# A minibinder against formimidoylglutamase

The target is formimidoylglutamase from Fastidiosibacteraceae.

Target sequence: MTDVNNEYFHQLIKSIDLNQTISTLENDKQHFILIGFCCDEGVKRNQGVIGAKEGSEYFRRAFFNLAAHLESNTRLYDAGNVYCDSEDLESAQQLLAEYVAKIIQLNATPIVIGGGHETAWGHLQGLYKKKLNPTIVNFDAHFDLRETLTGNLGSSGTPFYQASRYLQDQQLDFNYYCLGVQPFANTNRLFDYAHATNTQYLLAEHINNNSQDLSFIDKITAQNKQIYITLCLDVFQAALAPGVSAAQALGIDSPFVINALRKLKQSKQVIALDIVELNPKKDIDNRTAKLAAALLANFLQA

Starting binder: MKKINIITVHLLFEKDGKVYLTVNYIEEDADPFDENRIHFYEKKFENEEELLEFAEEIKGDYPELVEQILKIYEGYIKRKNQ

Structure prediction before any mutation:
Amino acid sequence: MTDVNNEYFHQLIKSIDLNQTISTLENDKQHFILIGFCCDEGVKRNQGVIGAKEGSEYFRRAFFNLAAHLESNTRLYDAGNVYCDSEDLESAQQLLAEYVAKIIQLNATPIVIGGGHETAWGHLQGLYKKKLNPTIVNFDAHFDLRETLTGNLGSSGTPFYQASRYLQDQQLDFNYYCLGVQPFANTNRLFDYAHATNTQYLLAEHINNNSQDLSFIDKITAQNKQIYITLCLDVFQAALAPGVSAAQALGIDSPFVINALRKLKQSKQVIALDIVELNPKKDIDNRTAKLAAALLANFLQA
Amino acid sequence: MKKINIITVHLLFEKDGKVYLTVNYIEEDADPFDENRIHFYEKKFENEEELLEFAEEIKGDYPELVEQILKIYEGYIKRKNQ
């Protein structure tokens, strides 16, 4: 695999226009479609430091510059962005959901680059439109199980509360795993709701003391058929990922996440992925953007 | 003037008639060790006519970009007429 015209992601990636009539993609290939969710509104509603609206731009700069080591049967596309340019987060999430559903219909795996974590509710709604109910695997310092705001409005802190309520109303199971939980970033009420929904989790401290132990990932893959990965960059140590709204001094190290993502990819159960909370305004030397890009590159290679 | 290679081109056509062009590109002679060699360009147009005028203005310098813009635009027109 020494094709000089395919040495870097900027050479491999192809534009795709989801607004055109497009035939389903080849069944004998693995197709991944990148799409940005350019949004600050969910973080603003959660009273965080905005800047994530530019996250996908800085992600692309870092990612396209990486050398590619993809299997010859892997195809990578860029579908552009969905924008949230107003206070109407819900309409932007619906538009993202429509594109995610189209990506699934094309026989491809959506890779969404957020935005704040409100991205996940738009992403999940797209999967639900296609009658998919994957297990949610969230790498995050936070459960994101906060109740919706007045008027049932979502924020960056509410996506998995919203998913749990939607699935309950549909009489479907809510299967949620949260890895990297920070006790001091989650109230007792959030832990109570996690327990009430049978949410399973690993504390960041547990991960850091047992960084080579992937048995929790083995449990996830053994017990579930379809997996949606949602990766919040605030799960990492602030020194590794300063470019987030809510950086964590005692966050986790990258090897656990790299190895977890590889194992999840190799299970062949992953139907969707997103990377969220990249805030270029908080970043230092594009460190967080580079980390996010390397994590995706490692996932795609696995 | 530097030659560029186009990585991605997208057009977003809004209901109010506005058009957004986004382009990721790299200069042909970019140093592979330059971490800033991937560039992003964005331009907003009030309508389709402004997009086409822009394409005409740059076609001498960036014919491959113009070809991609026009291909996307033709696809949009075909869908709109169905």

All structures and binding effects described here were predicted by computation, and none was measured in a laboratory.

## The binder's loop and flanking strands

The first variant was p.Arg37Asn/p.Ile38Trp. In the binder's loop, Arg37 hydrogen-bonded to target Asn65, while Ile38 nestled among target His10, Arg61, Phe64 and Asn65. Predicted affinity decreased sharply. No reliable complex emerged, perhaps because tryptophan was too bulky for that site.

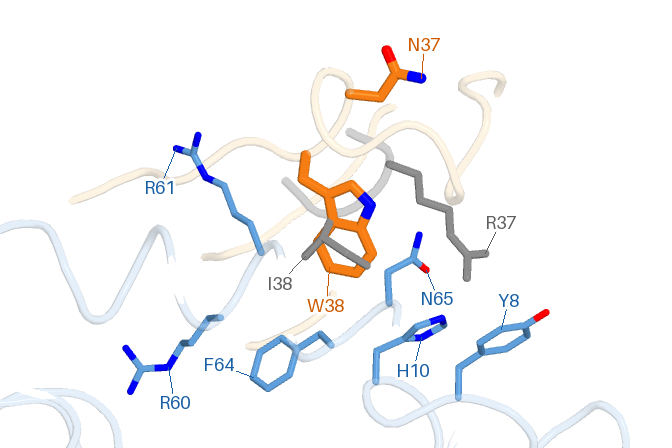
Binder mutations p.Arg37Asn/p.Ile38Trp near target His10, Arg61, Phe64 and Asn65, with old side chains gray, new ones orange and target residues blue. Here and below, any dashes link polar atoms that lie close in one sampled model; the text counts only contacts that most of the models share.

In p.His10Asn/p.Phe40Tyr, the binder lost a first-strand histidine that bonded to the backbone of target Asp78 and Gly80, and a third-strand phenylalanine that rested against target Glu57. This variant ranked better and became the parent, the basis for further mutations. Asn10 hydrogen-bonded to the backbone of target Ile16 and Asp78, and Tyr40 added a bond to target Asn81. Binder Leu12 also reached target Tyr99, and binder Glu42 bonded to target Tyr83. Either the compact amide or the added hydroxyl could have been responsible.

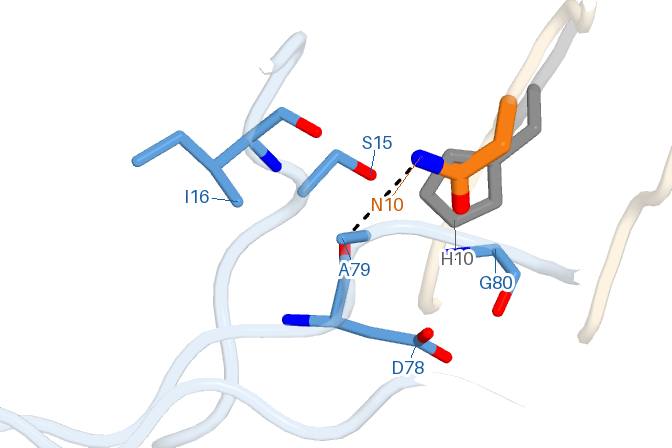
Binder p.His10Asn beside target Ile16, Asp78, Ala79 and Gly80.

Next came p.Tyr20Trp/p.Asn24Phe/p.Arg37Trp. On the second strand, Tyr20 lay against target Tyr83 and bonded to target Asp85, and Asn24 touched target Phe64; Arg37 held target Asn65. The variant was predicted to bind worse. Phe24 added target Arg60 and Trp37 kept the Asn65 bond, but Trp20 made no hydrogen bond to Asp85. Trp37 also took over binder Ile38's contact with target His10. Either loss may have mattered.

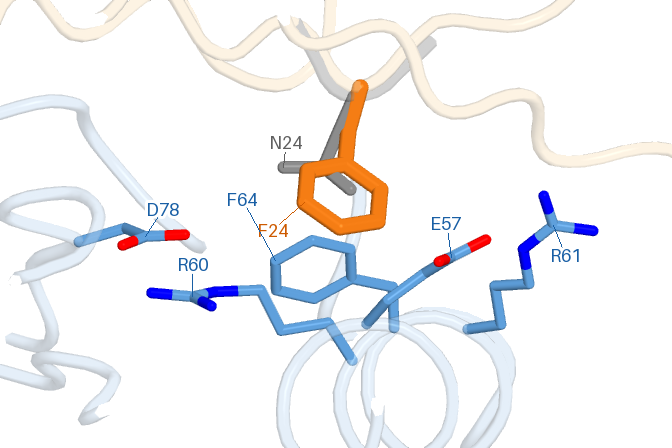
Binder p.Asn24Phe near target Arg60, Arg61 and Phe64.

The variant p.Tyr20Phe/p.Ile38Val/p.Tyr40Trp altered the tyrosines bonded to target Asp85 and Asn81, along with the loop isoleucine beside target Phe64. Predicted binding was greatly reduced. Both hydrogen bonds disappeared with the hydroxyls, Val38 reached only target Arg61 and Phe64, and binder Leu12 left target Tyr83. New contacts from Trp40 to target Arg60 and binder Arg37 to target His10 apparently could not compensate.

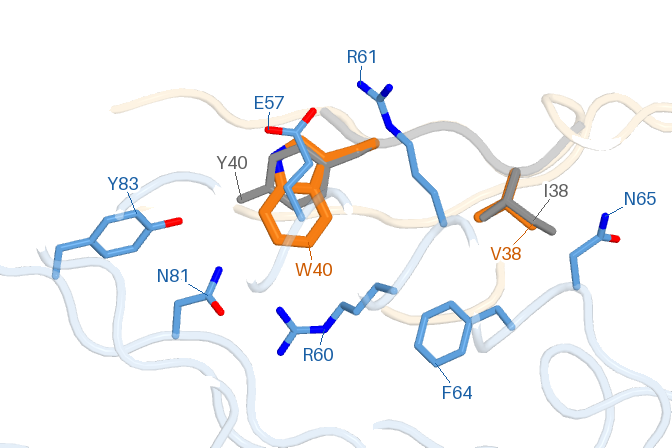
Binder p.Ile38Val/p.Tyr40Trp with target Glu57, Arg60, Arg61, Phe64 and Asn81.

With p.Asn10Asp/p.Ile38Asn, the residues replaced were the amide bonded to the target backbone and the isoleucine in the target's His10–Phe64 patch. The variant ranked far worse. The model could not place it convincingly. Aspartate cannot donate hydrogen bonds to backbone carbonyls, and asparagine is a poor partner for an aromatic surface, so both were plausible causes.

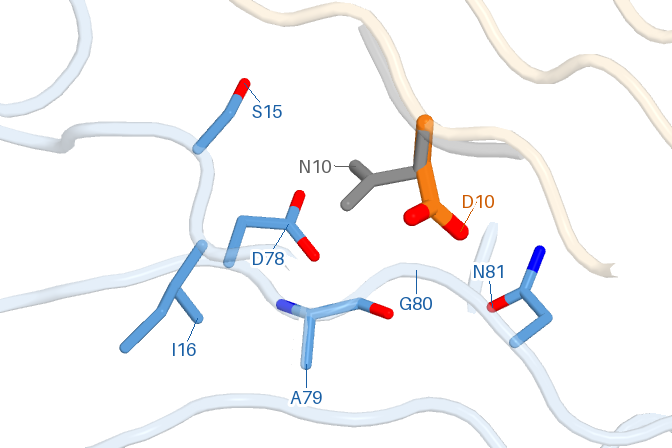
Binder p.Asn10Asp, laid onto the parent's pose, near target Ile16, Asp78 and Gly80.

In p.Asn24Phe/p.Pro32Glu/p.Ile38Val, Asn24 and Ile38 had both touched target Phe64, whereas the loop's Pro32 only grazed target Tyr8. Predicted binding was essentially unchanged. Phe24 spread across target Arg60, Arg61 and Phe64, and Glu32 bonded to target Tyr8 but approached the like charge of target Glu7. Val38 lost target His10 while gaining a backbone bond to Arg61. Gains and losses may have cancelled, but valine was evidently tolerable in this setting.

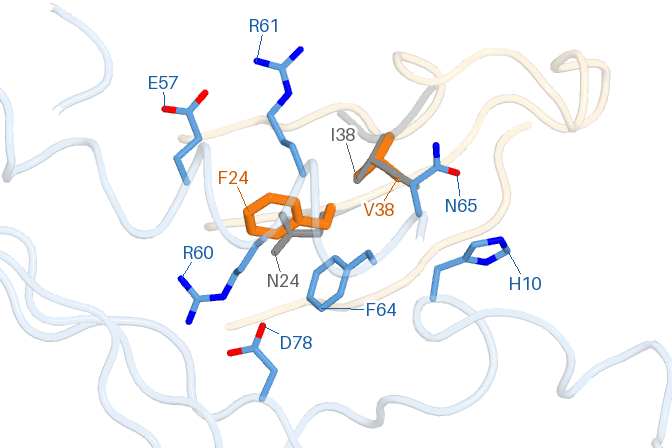
Binder p.Asn24Phe/p.Ile38Val near target His10, Arg60, Arg61 and Phe64.

## Around target Tyr83, Phe64 and Asp78

The pair p.Asn24Phe/p.Glu42His replaced the asparagine beside target Phe64 and the third-strand glutamate bonded to target Tyr83. It ranked about level with the parent. His42 preserved the bond and Phe24 again reached target Arg60, so the added aromatic contact seemed insufficient by itself.

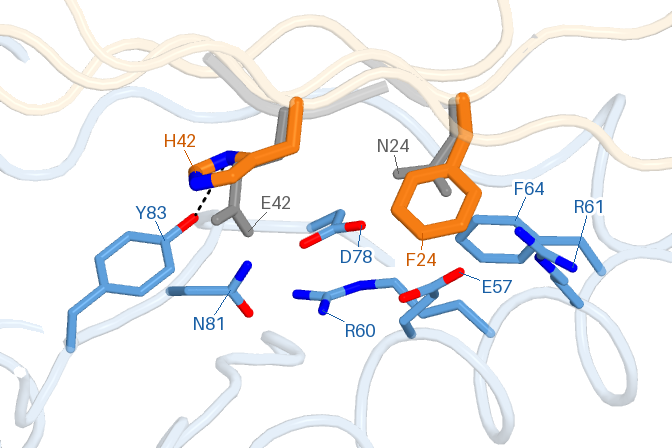
Binder p.Asn24Phe/p.Glu42His with target Arg60, Phe64 and Tyr83.

Two marginal contacts were changed in p.Thr22Asp/p.Pro32Glu: second-strand Thr22 skimmed target Asn81 and Tyr83, and Pro32 skimmed target Tyr8. Predicted affinity hardly moved. Neither acid engaged firmly. New bonds formed from binder Asn10 to target Asp78 and from binder Ile72's backbone to target Gln20, but binder Glu42 lost its bond to Tyr83, possibly repelled by Asp22.

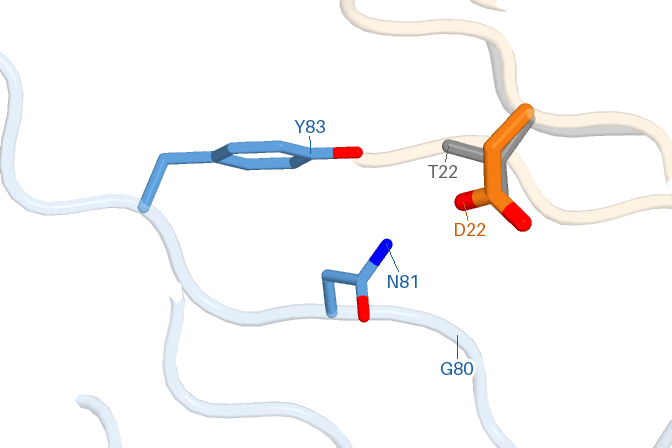
Binder p.Thr22Asp beside target Gly80, Asn81 and Tyr83.

Back in the loop, p.Asn36His/p.Arg37Lys/p.Ile38Trp changed Asn36, which had no lasting target contact, and the two residues touching target Asn65. The combination was predicted to impair binding severely. No dependable pose was found. Trp38 had now accompanied this result twice, which suggested crowding, although it was never tested alone.

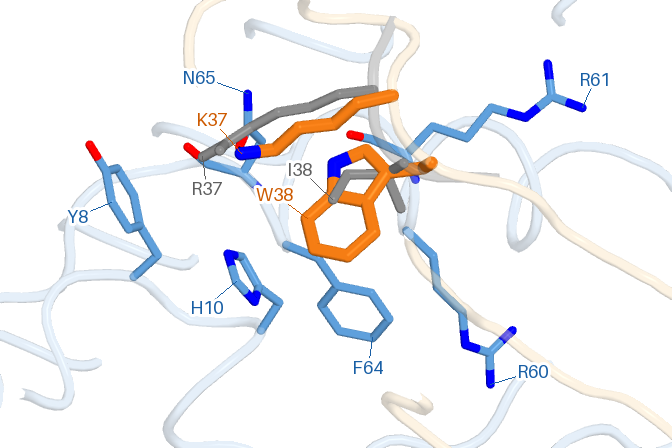
Binder p.Arg37Lys/p.Ile38Trp near target His10, Arg61, Phe64 and Asn65.

In p.Glu14Leu/p.Thr22Asp/p.Gly75Pro, first-strand Glu14 had made no stable contact, Thr22 had brushed target Asn81 and Tyr83, and Gly75, in the second helix, had brushed target Gln20. Predicted binding stayed about the same. Pro75 settled against Gln20 and binder Leu12 reached target Leu95, but binder Arg79 lost packing against target Asn19. Glu42 again gave up its Tyr83 bond with Asp22 present, perhaps offsetting the gains.

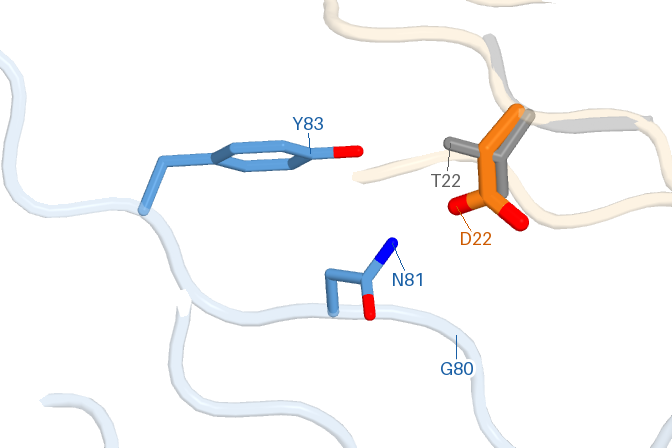
Binder p.Thr22Asp with target Gly80, Asn81 and Tyr83.

The variant p.Thr8Lys/p.Lys44Met/p.Ile72Thr spanned three elements. First-strand Thr8 touched target Ser15 and bonded to target Asp78, third-strand Lys44 formed a salt bridge with target Asp85, and helical Ile72 grazed target Asp17 and Gln20. Predicted affinity fell steeply. Without a trustworthy complex the cause remained uncertain, but methionine could not keep the salt bridge, and lysine may have been too long for position 8.

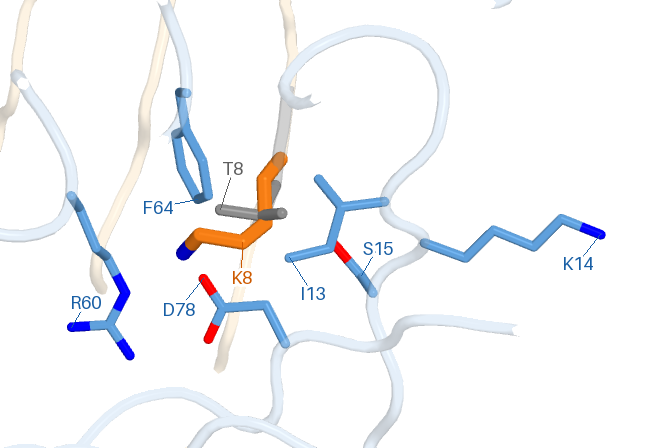
Binder p.Thr8Lys near target Ser15, Phe64 and Asp78.

Three familiar mutations met in p.Thr22Asp/p.Asn24Phe/p.Glu42His, replacing Thr22 and Glu42 at target Tyr83 and Asn24 at target Phe64. This variant was predicted to bind better and became the new parent. Asp22 and His42 both hydrogen-bonded to Tyr83, while Phe24 covered target Arg60 and Phe64. Adding Asp22 made the difference over the earlier p.Asn24Phe/p.Glu42His pair, yet it had brought no gain in variants retaining Glu42. Removing that neighboring negative charge probably let the aspartate engage.

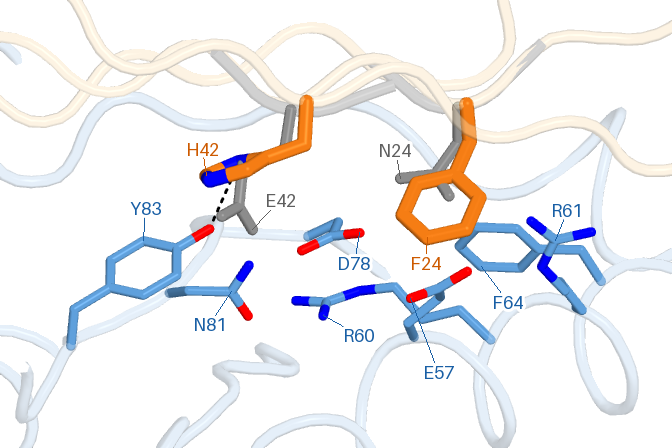
Binder p.Asn24Phe/p.Glu42His beside target Arg60, Phe64 and Tyr83.

On this parent, p.Ile38Leu/p.Lys44Arg made conservative changes to the isoleucine in the target's His10–Phe64 patch and the lysine paired with target Asp85. Predicted binding was reduced. Arg44 kept the salt bridge, but Leu38 lost His10 while gaining a backbone bond to target Arg61, and the loop's contacts rearranged. Leucine's different branching may have fitted less well, although arginine could not be ruled out.

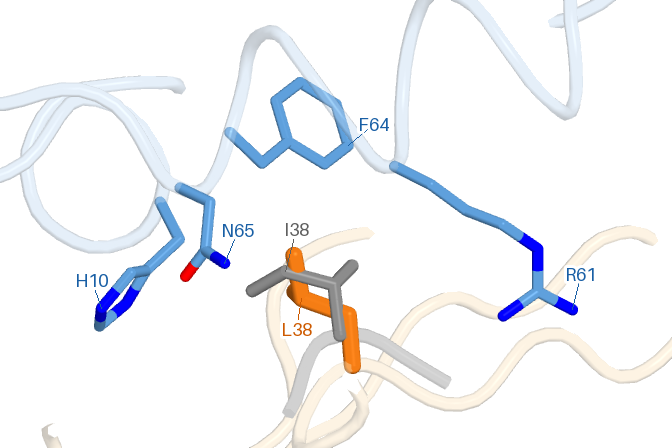
Binder p.Ile38Leu among target His10, Arg61, Phe64 and Asn65.

The variant p.Thr8Ile/p.Asn10His/p.Pro32Glu changed Thr8, now against target Ile13 and Asp78; Asn10, now bonded to the backbone of target Gly80; and Pro32, at the edge of target Tyr8. It ranked worse than the parent. Ile8 traded Ile13 for target Phe64, binder His10 bonded to the Asp78 and Gly80 backbone, and Glu32 bonded to Tyr8, while binder Leu12 lost target Tyr99. The contacts offered no clear explanation.

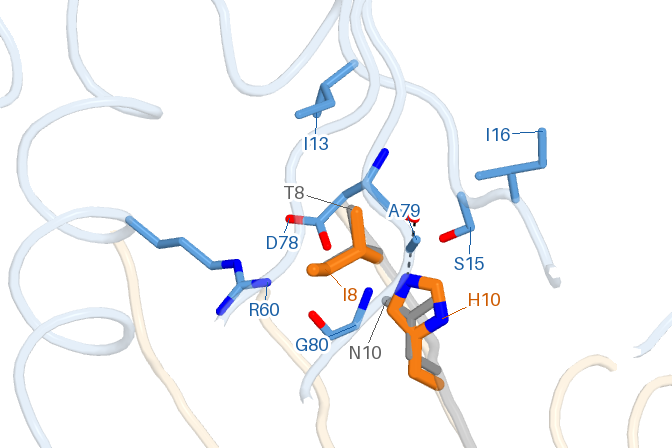
Binder p.Thr8Ile/p.Asn10His near target Ile13, Ser15, Asp78 and Gly80.

## The whole interface

The best design carried p.His10Asn/p.Thr22Asp/p.Asn24Phe/p.Phe40Tyr/p.Glu42His. It ranked far better than the starting binder, and its interface was predicted with confidence.

Final binder: MKKINIITVNLLFEKDGKVYLDVFYIEEDADPFDENRIHYYHKKFENEEELLEFAEEIKGDYPELVEQILKIYEGYIKRKNQ

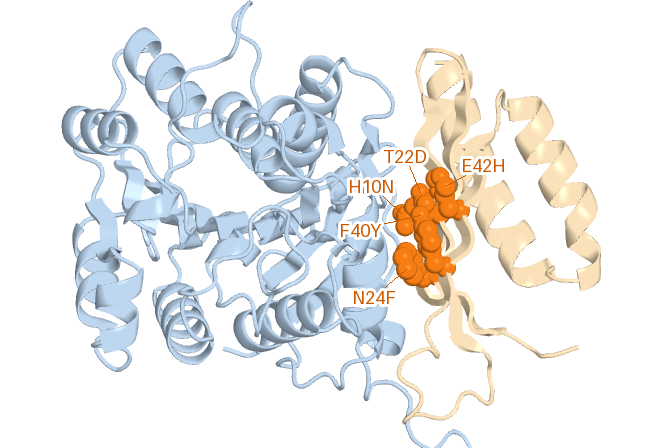
The final complex, with the target pale blue, the binder pale orange and side chains that differ from the start as orange spheres.

The predictions favored hydrophobic cover for the target's His10–Phe64 patch, supplied by binder Ile7, Phe24, Ile26 and Ile38, with Arg37 bonded to target Asn65. Around target Tyr83 and Asp85, they favored binder Leu12 for packing, Tyr20 for its hydroxyl, Lys44 for its charge, and Asp22 together with His42 as hydrogen-bond partners. Small polar side chains suited binder positions 8 and 10, near the target's Asp78–Gly80 segment. Tyrosine suited binder position 40, against target Glu57, although its bond to target Asn81 was absent from the final model.

The changes to avoid, all inferred from combined mutations, were a bulky or polar residue at binder position 38, a charge at 8 or 10, loss of the hydroxyl at 20 or 40, and a neutral residue at 44.